Designing a minibinder against a Pseudomonas polymer-forming cytoskeletal protein

This site asks one binder to satisfy two kinds of chemistry. The target offers a largely hydrophobic helix alongside strands and loops where methionine and valine lie among hydroxyl groups and charges. A binder must cover the greasy parts without stranding the polar ones. All structures and outcomes here are computed predictions, and none has been checked by experiment.

The target, a polymer-forming cytoskeletal protein from Pseudomonas, or possibly one domain of it: MSTTKKLALMIAALYFSSFAQARELEVATGGATVTINGITYTGKNISVDGNRVVVDGVEQAVPVTGPVSVVVNGNPASVETAAGRVQVTGNVGSVRTMSGHVDSGDINGDVTTMSGDVSCKVHTGDTKTVSGNIR

The starting design, an 86-residue minibinder: SEAELQRAKAELKRAILDVFAALLALEAASPGERSRARRRGLYYAGRARRTARRYAPFFPAGDEEAWMIAIVLSLVLKELEKVINQ

Predicted structure:
Amino acid sequence: MSTTKKLALMIAALYFSSFAQARELEVATGGATVTINGITYTGKNISVDGNRVVVDGVEQAVPVTGPVSVVVNGNPASVETAAGRVQVTGNVGSVRTMSGHVDSGDINGDVTTMSGDVSCKVHTGDTKTVSGNIR
Amino acid sequence: SEAELQRAKAELKRAILDVFAALLALEAASPGERSRARRRGLYYAGRARRTARRYAPFFPAGDEEAWMIAIVLSLVLKELEKVINQ
């Protein structure tokens, strides 16, 4: 099947709608700790849903106020951010950003960005970007 | 808001269709049509990237449809740029 025919099929598939979640951030920590606006969390999966921090499915007491600013201390398996800024001290498996900036060491998986920039050391894996820069 | 999110998705899907149409036109262009088809491709690619930059802040990270839109648009843009540079 030609590339153009594959693209046509993918475009047609976009018209199968799904529901959106209000998640602003999700980190599969890989044992890393995650500091969100100055508060440090430990868990396997850490997310921000709306203004609520959720650690392994358990909502935390203190909501996030203001823009989401995240430091991940370690080597997370994945980082997904909407507009939140994320700095990773180690390496990352995969990265997805809508508009937030992500800084990290090596990225050893796929990077997807709509308009967010990703700054890393060495990237091995696929890149899918619309208007974001990767470097 | 939900209305702004749906509008953003609609605008991006339209941008995808416009870039894809430009790709098809460039692929089918006769020698006399090629220069114009390339210019239209460049125009719609630029417009799609500006649209994405405008609307990306509207999308939460949990919106899998928005990620699919980004992936498909990135692939259509990549193929268009490849064909433009032939």
């Amino acid at each position: 099947m030609s590339t153009t025919k594959k693209l046509a099929l993918m475009i047609a598939a976009l018209y199968f709608s799904s529901f959106a979640q209000a998640r602003e951030l999700e980190v599969a920590t890989g044992g890393a700790t995650v500091t969100i606006n100055g508060i440090t969390y430990t868990g396997k999966n850490i997310s921000v849903d709306g203004n609520r921090v959720v650690v392994d499915g358990v909502e935390q007491a203190v909501p996030v106020t203001g823009p989401v600013s995240v430091v991940v201390n370690g080597n997370p398996a994945s980082v997904e951010t909407a507009a939140g800024r994320v700095q990773v001290t180690g390496n990352v498996g995969s990265v997805r950003t809508m508009s937030g900036h992500v800084d990290s060491g090596d990225i050893n998986g796929d990077v997807t960005t709509m308009s967010g920039d990703v700054s890393c050391k060495v990237h091995t894996g696929d890149t899918k970007t619309v208007s974001g820069n990767i470097r | 808001s939900e209305a702004e999110l749906q509008r953003a998705k609609a605008e991006l899907k339209r941008a995808i269709l416009d870039v894809f149409a430009a790709l098809l036109a460039l692929e089918a262009a006769s020698p006399g049509e090629r220069s114009r088809a390339r210019r239209r491709g460049l125009y719609y690619a630029g417009r799609a990237r500006r649209t994405a930059r405008r609307y990306a802040p509207f999308f939460p990270a949990g919106d899998e449809e928005a990620w699919m839109i980004a992936i498909v648009l990135s692939l259509v843009l990549k193929e268009l740029e490849k064909v433009i540079n032939q």

Each mutant is made from and compared with the current lead, the best design so far, which at first is the starting design. Substitutions are always in the binder, and target residues are marked as such.

Mutant 1. Is P57S/E65Y an upgrade? Prediction: No, a large downgrade. In the current lead, P57 in helix 2 rests against target S99, while E65 in helix 3 only grazes target L14 and S18. The mutant cannot be placed reliably on the target, so its contacts are unknown. Serine gives up proline's rigidity and tyrosine replaces a charge with a bulky ring, but this pair cannot show which matters.

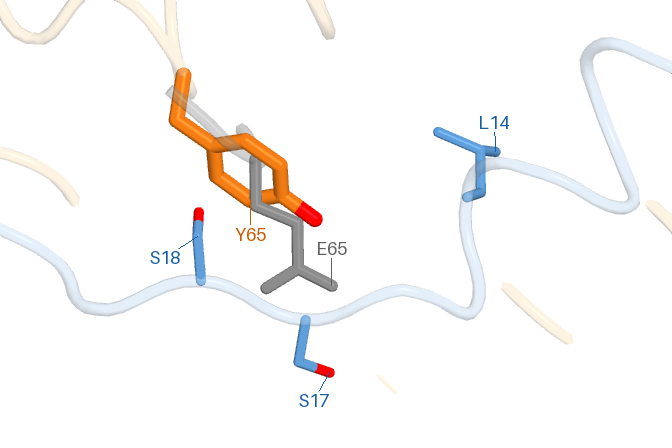
E65Y laid onto the current lead's pose near target L14, S17 and S18, with the old side chain gray, the new one orange and target residues blue. Here and below, any dashes link polar atoms that lie close in one sampled model; the text goes by what most predictions agree on, which may be fewer bonds.

Mutant 2. Following A56E, how does binding compare with that of the current lead? Prediction: It is expected to be far worse. A56 in helix 2 sets its methyl group against target M114, and with glutamate there no dependable complex emerges. A longer, charged side chain probably lacks both room and a polar partner against this methionine.

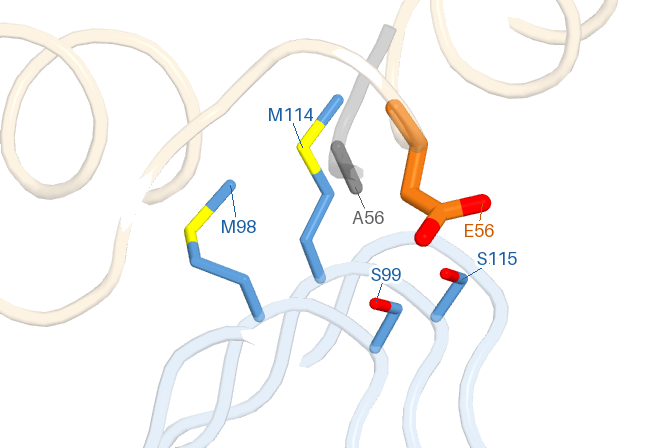
A56E with target M98, S99, M114 and S115.

Mutant 3. Would one anticipate F59E to bind less well than the current lead? Prediction: Yes, much weaker binding is anticipated. F59, in the loop between helices 2 and 3, lies against target M98 and M114, and the mutant finds no convincing binding position. Aromatic rings pair well with methionine, so the likely cost is losing that packing while bringing a carboxylate to a nonpolar patch.

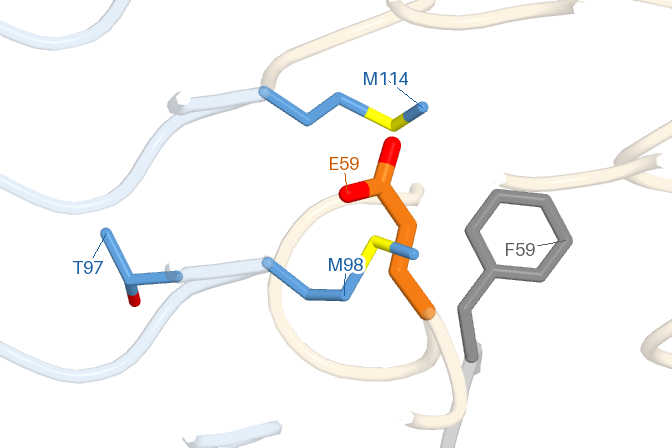
F59E laid onto the current lead's pose near target T97, M98 and M114.

Mutant 4. Should P57S/L73R be considered a downgrade? Prediction: Yes, a severe one. P57 ordinarily touches target S99, and L73 in helix 3 meets target V130. The mutant's placement is too uncertain to interpret. Arginine is a poor chemical match for valine, but P57S also appears in mutant 1, so either substitution could be responsible.

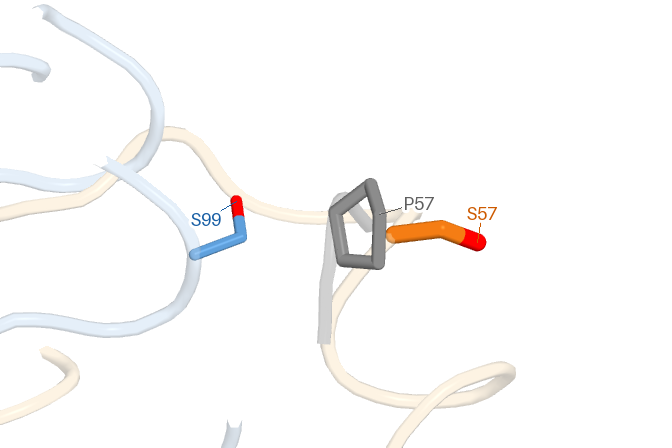
P57S laid onto the current lead's pose beside target S99.

Mutant 5. Is there reason to worry that R53Y/E65L might wreck binding? Prediction: Yes, binding is predicted to worsen greatly. R53 in helix 2 lies against target S131, and E65 brushes target L14 and S18. No trustworthy pose remains once both are replaced. Each substitution puts a more hydrophobic side chain near a target serine, which may suit these spots poorly, though their effects cannot be separated.

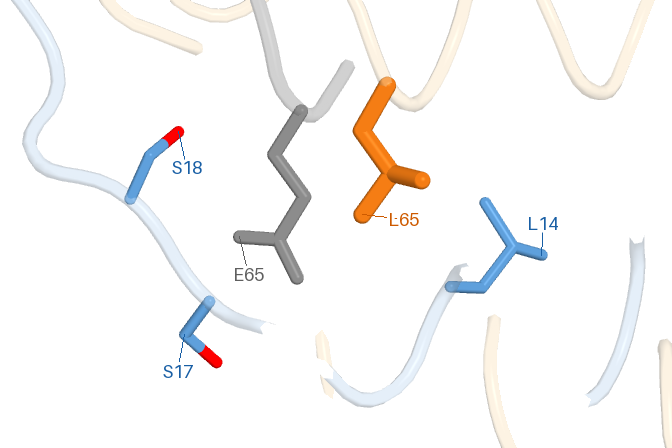
E65L laid onto the current lead's pose near target L14, S17 and S18.

Mutant 6. Is A66Q an upgrade? Prediction: No, a downgrade. Position 66 in helix 3 contacts target M98 as either alanine or glutamine. Nearby, however, binder P57 leaves target S99, F59 leaves target M114 and P60 leaves target A22. New contacts elsewhere, including binder E64 with target F19, apparently do not compensate. The longer side chain may nudge the binder's loop out of place.

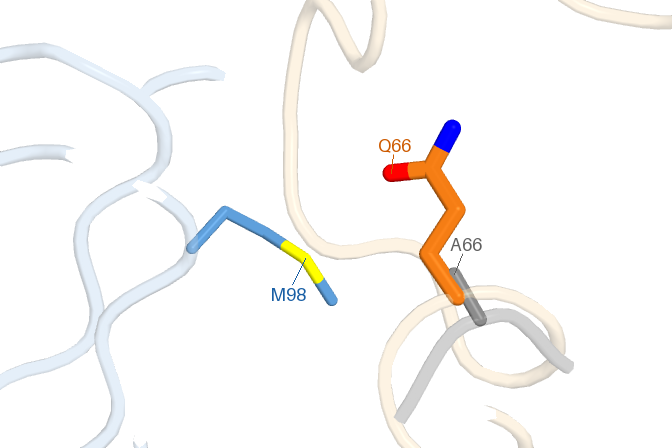
A66Q beside target M98.

Mutant 7. Following K9R, how does binding compare with that of the current lead? Prediction: It is expected to be better. K9 in helix 1 has no consistent contact with the target, and arginine, which keeps the positive charge, only just reaches target A20. Binder F20 also loses its contact with target L7, so the contacts do not explain the gain. K9R is carried forward, and this mutant becomes the current lead.

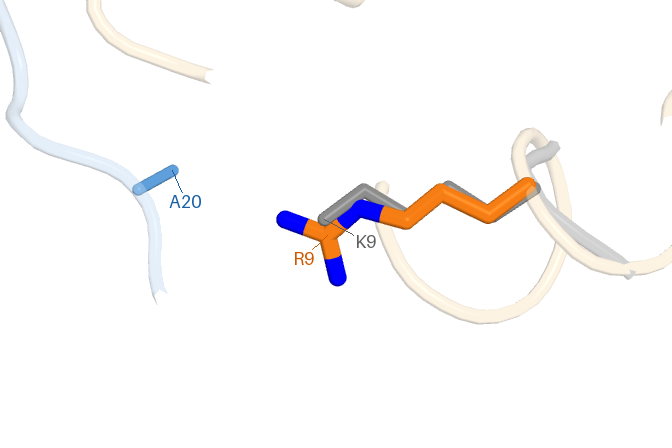
K9R near target A20.

Mutant 8. Would one anticipate R53K to bind less well than the current lead? Prediction: No, comparable binding is anticipated. In this lead, R53 touches target S115 and S131. Lysine keeps only the target S115 contact, while binder E65 gains a hydrogen bond to target S18. Arginine's guanidinium group seems dispensable when another polar, positive side chain takes its place. The current lead is unchanged.

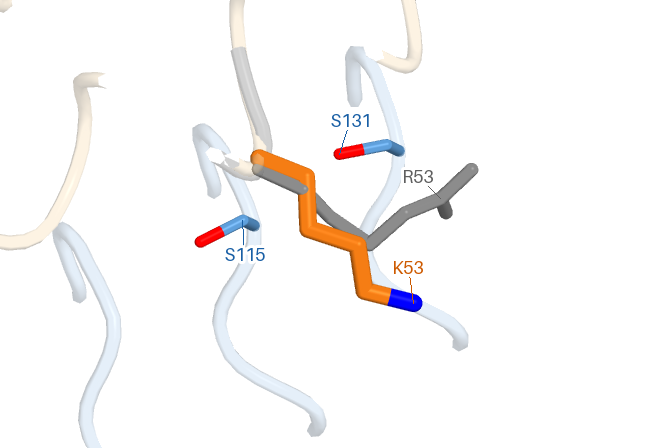
R53K with target S115 and S131.

Mutant 9. Should E27F/L73V be considered a downgrade? Prediction: Yes, a large one. E27 in helix 1 hydrogen-bonds to target T4, and L73 covers target V130. The mutant has no well-defined position on the target. Phenylalanine cannot make that hydrogen bond, and valine has less reach and lower helix propensity than leucine. Either loss could account for the result.

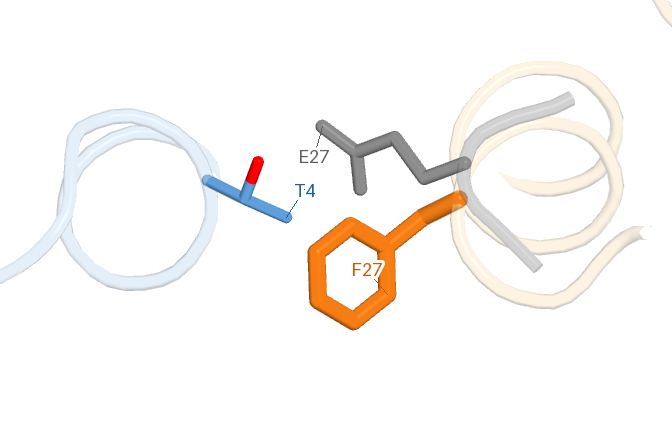
E27F laid onto the current lead's pose beside target T4.

Mutant 10. Is there reason to fear for binding with L17V/A70L? Prediction: Yes, it is predicted to fall sharply. L17 in helix 1 skims target I11 and Y15, whereas valine settles against target Y15. In helix 3, A70 touches target M114, and leucine extends to target T112 and T113 as well. Binder F20 regains target L7, but L12 loses target M114, R49 loses its packing against target S131 and P60 loses target A22. Leucine may be large enough to push the surfaces apart, although L17V could also contribute.

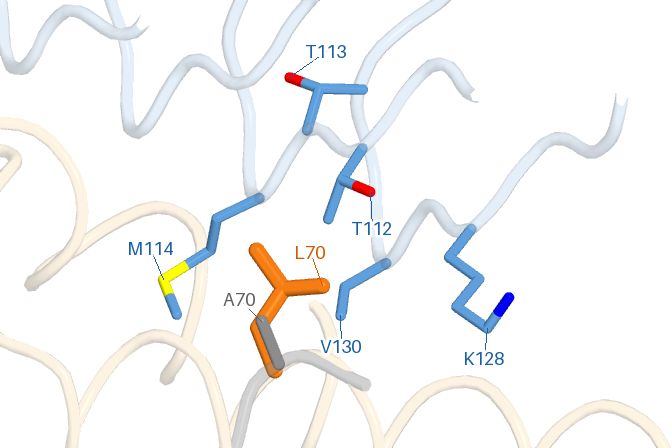
A70L with target T112, T113, M114, K128 and V130.

Mutant 11. Is E65Y on its own an upgrade? Prediction: No, a large downgrade. Where glutamate hardly reaches target L14 and S18, tyrosine hydrogen-bonds to the backbone of target L14 and lies against target L14, S17 and F19. Binder L17 and A52 gain contacts too, but D63 loses target A20, W67 loses target E80 and V72 loses target L14. Accommodating the ring may shift helix 3, so a better local fit need not mean a better interface. This substitution may have been enough to sink mutant 1.

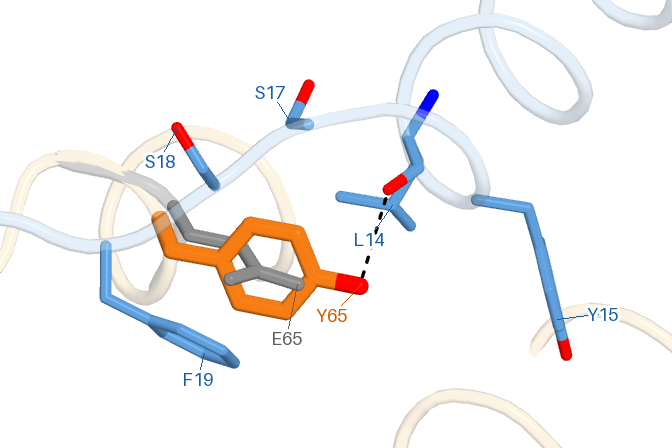
E65Y with target L14, Y15, S17, S18 and F19.

Mutant 12. Following R53E/W67F, how does binding compare with that of the current lead? Prediction: It is expected to be far worse. Glutamate at 53 reverses the charge, keeping target S131 but losing target S115. W67 in helix 3 spans target E80, R96, T97, M98 and T112, and the smaller phenylalanine no longer reaches target T112. Despite some gains elsewhere, binder R49, D63 and V72 also give up contacts. The reduced ring, the reversed charge or both may be at fault.

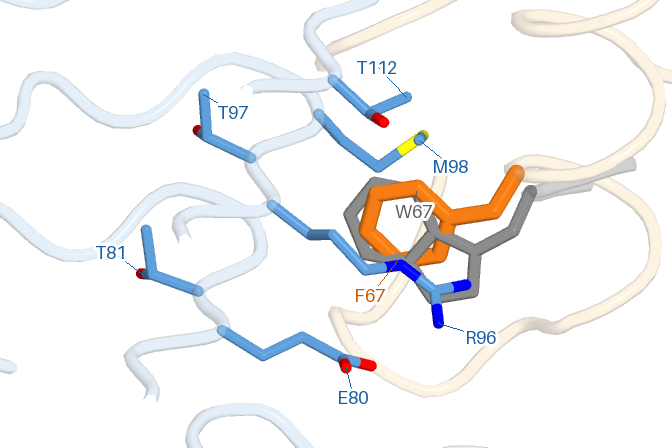
W67F with target E80, T81, R96, T97, M98 and T112.

Mutant 13. Would one anticipate R53N to bind less well than the current lead? Prediction: No, similar binding is anticipated. Asparagine exchanges arginine's packing against target S115 and S131 for a hydrogen bond to target S131, and binder F20 recovers target L7. Together with R53K, this suggests that position 53 accepts polar side chains of different lengths and needs no positive charge. The current lead stays.

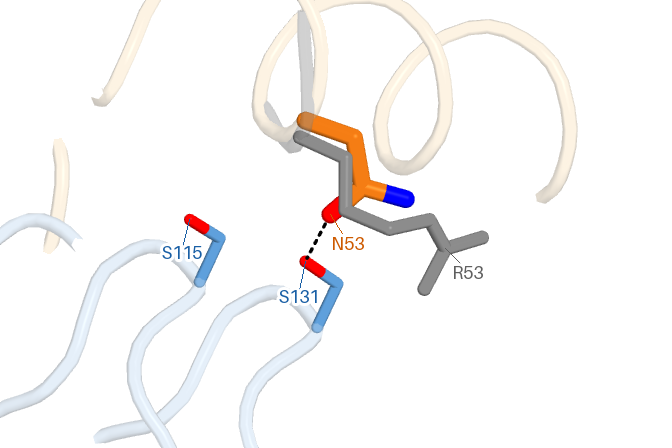
R53N with target S115 and S131.

Mutant 14. Should A70V/L75N be considered a downgrade? Prediction: No, an upgrade. Valine keeps alanine's contact with target M114 and adds target T112. Further along helix 3, L75 lies against target M10 and K128, while asparagine gives up the methionine and hydrogen-bonds to the lysine. Binder I71 loses target K128, but S74 gains a hydrogen bond to the backbone of target T129, K78 forms a salt bridge with target D126, and F20 regains target L7. Valine may fill space without the crowding suspected for leucine, and asparagine may suit the polar strand, but neither can be credited alone. Both are carried forward with K9R as the current lead.

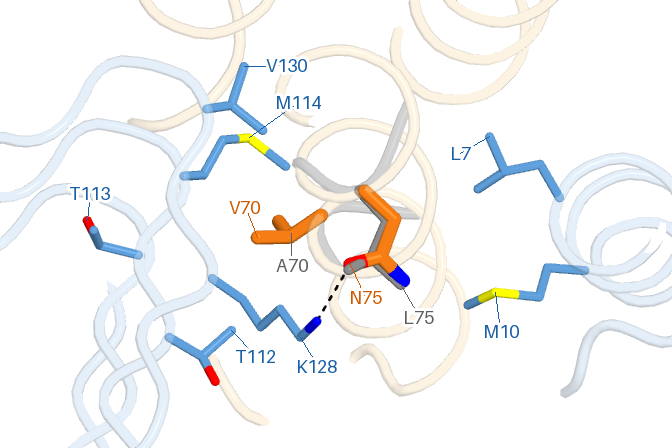
A70V/L75N with target L7, M10, T112, T113, M114, K128 and V130.

Mutant 15. Is there reason to worry that E65P/M68S might wreck binding? Prediction: Yes, binding is predicted to worsen greatly. In the current lead, E65 hydrogen-bonds to target S17, and M68 in helix 3 rests on target L14. The mutant yields no reliable complex. Proline removes that hydrogen bond and may distort the helix, while serine offers leucine little nonpolar surface. Either could be the cause.

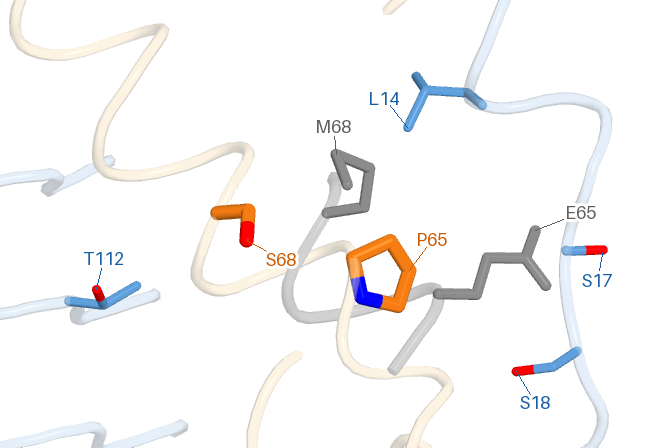
E65P/M68S laid onto the current lead's pose near target L14, S17, S18 and T112.

Mutant 16. Is F20R/A56R an upgrade? Prediction: No, a severe downgrade. F20 in helix 1 covers target T4, L7, A8 and I11, and A56 abuts target M114. With both replaced, the binder cannot be positioned with any certainty. Each arginine brings charge to a mostly nonpolar surface. The result agrees with A56E, though the two substitutions cannot be judged separately here.

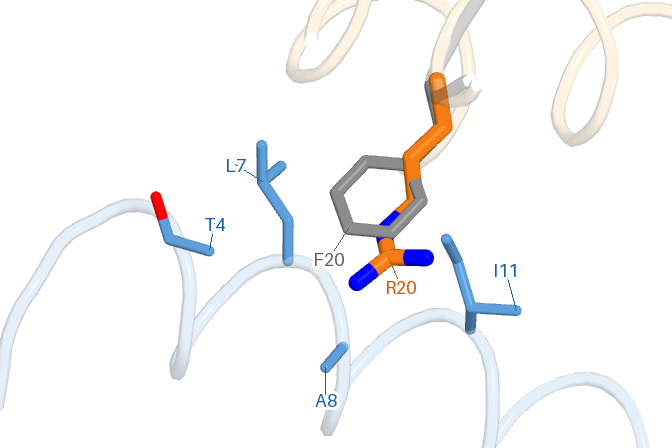
F20R with target T4, L7, A8 and I11.

The best design overall is mutant 14, which carries K9R/A70V/L75N. It has a confidently modelled interface and is predicted to bind far better than the starting design.

Its sequence: SEAELQRARAELKRAILDVFAALLALEAASPGERSRARRRGLYYAGRARRTARRYAPFFPAGDEEAWMIVIVLSNVLKELEKVINQ

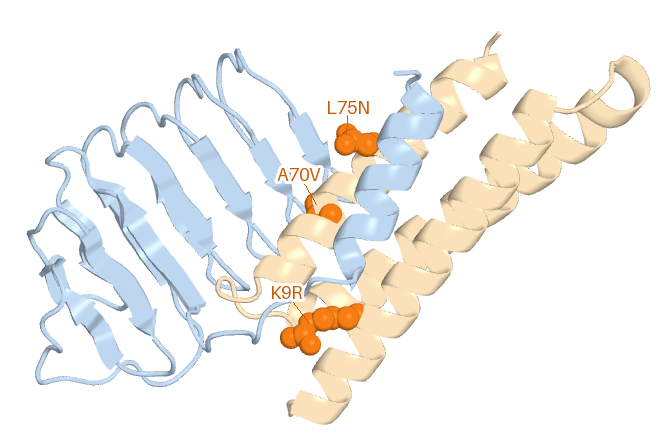
The whole final complex, with the target pale blue, the binder pale orange and the side chains that differ from the start as orange spheres.

What does this target want from a binder? The predictions favor nonpolar cover for target M98 and M114, with an aromatic ring at binder position 59 and small side chains at 56 and 66. Binder W67 and V70 extend this cover to target T112. Binder F20, M68, V72 and V76 meet the hydrophobic face of the target helix, and L73 and L77 meet target V130, although none of these is tested singly.

Around that packing, the favored design uses polar partners. Binder E27 pairs with target T4, E65 with target S17, and E64 with target R23 and R96, while binder A61 and G62 make backbone hydrogen bonds to target R23. Binder S74, N75 and K78 engage the target from D126 to T129. The predictions favor V70 and N75 as a pair, and arginine over lysine at binder position 9 for reasons that remain unclear. Binder position 53 tolerates arginine, lysine or asparagine.

The predictions disfavor glutamate at binder positions 56 and 59, glutamine at 66 and tyrosine at 65. Replacing binder P57 or L73, shrinking W67 and placing leucine at 70 are also suspect, though only on the evidence of paired substitutions. Above all, they caution against adding bulk that gains local contacts while loosening the rest of the interface.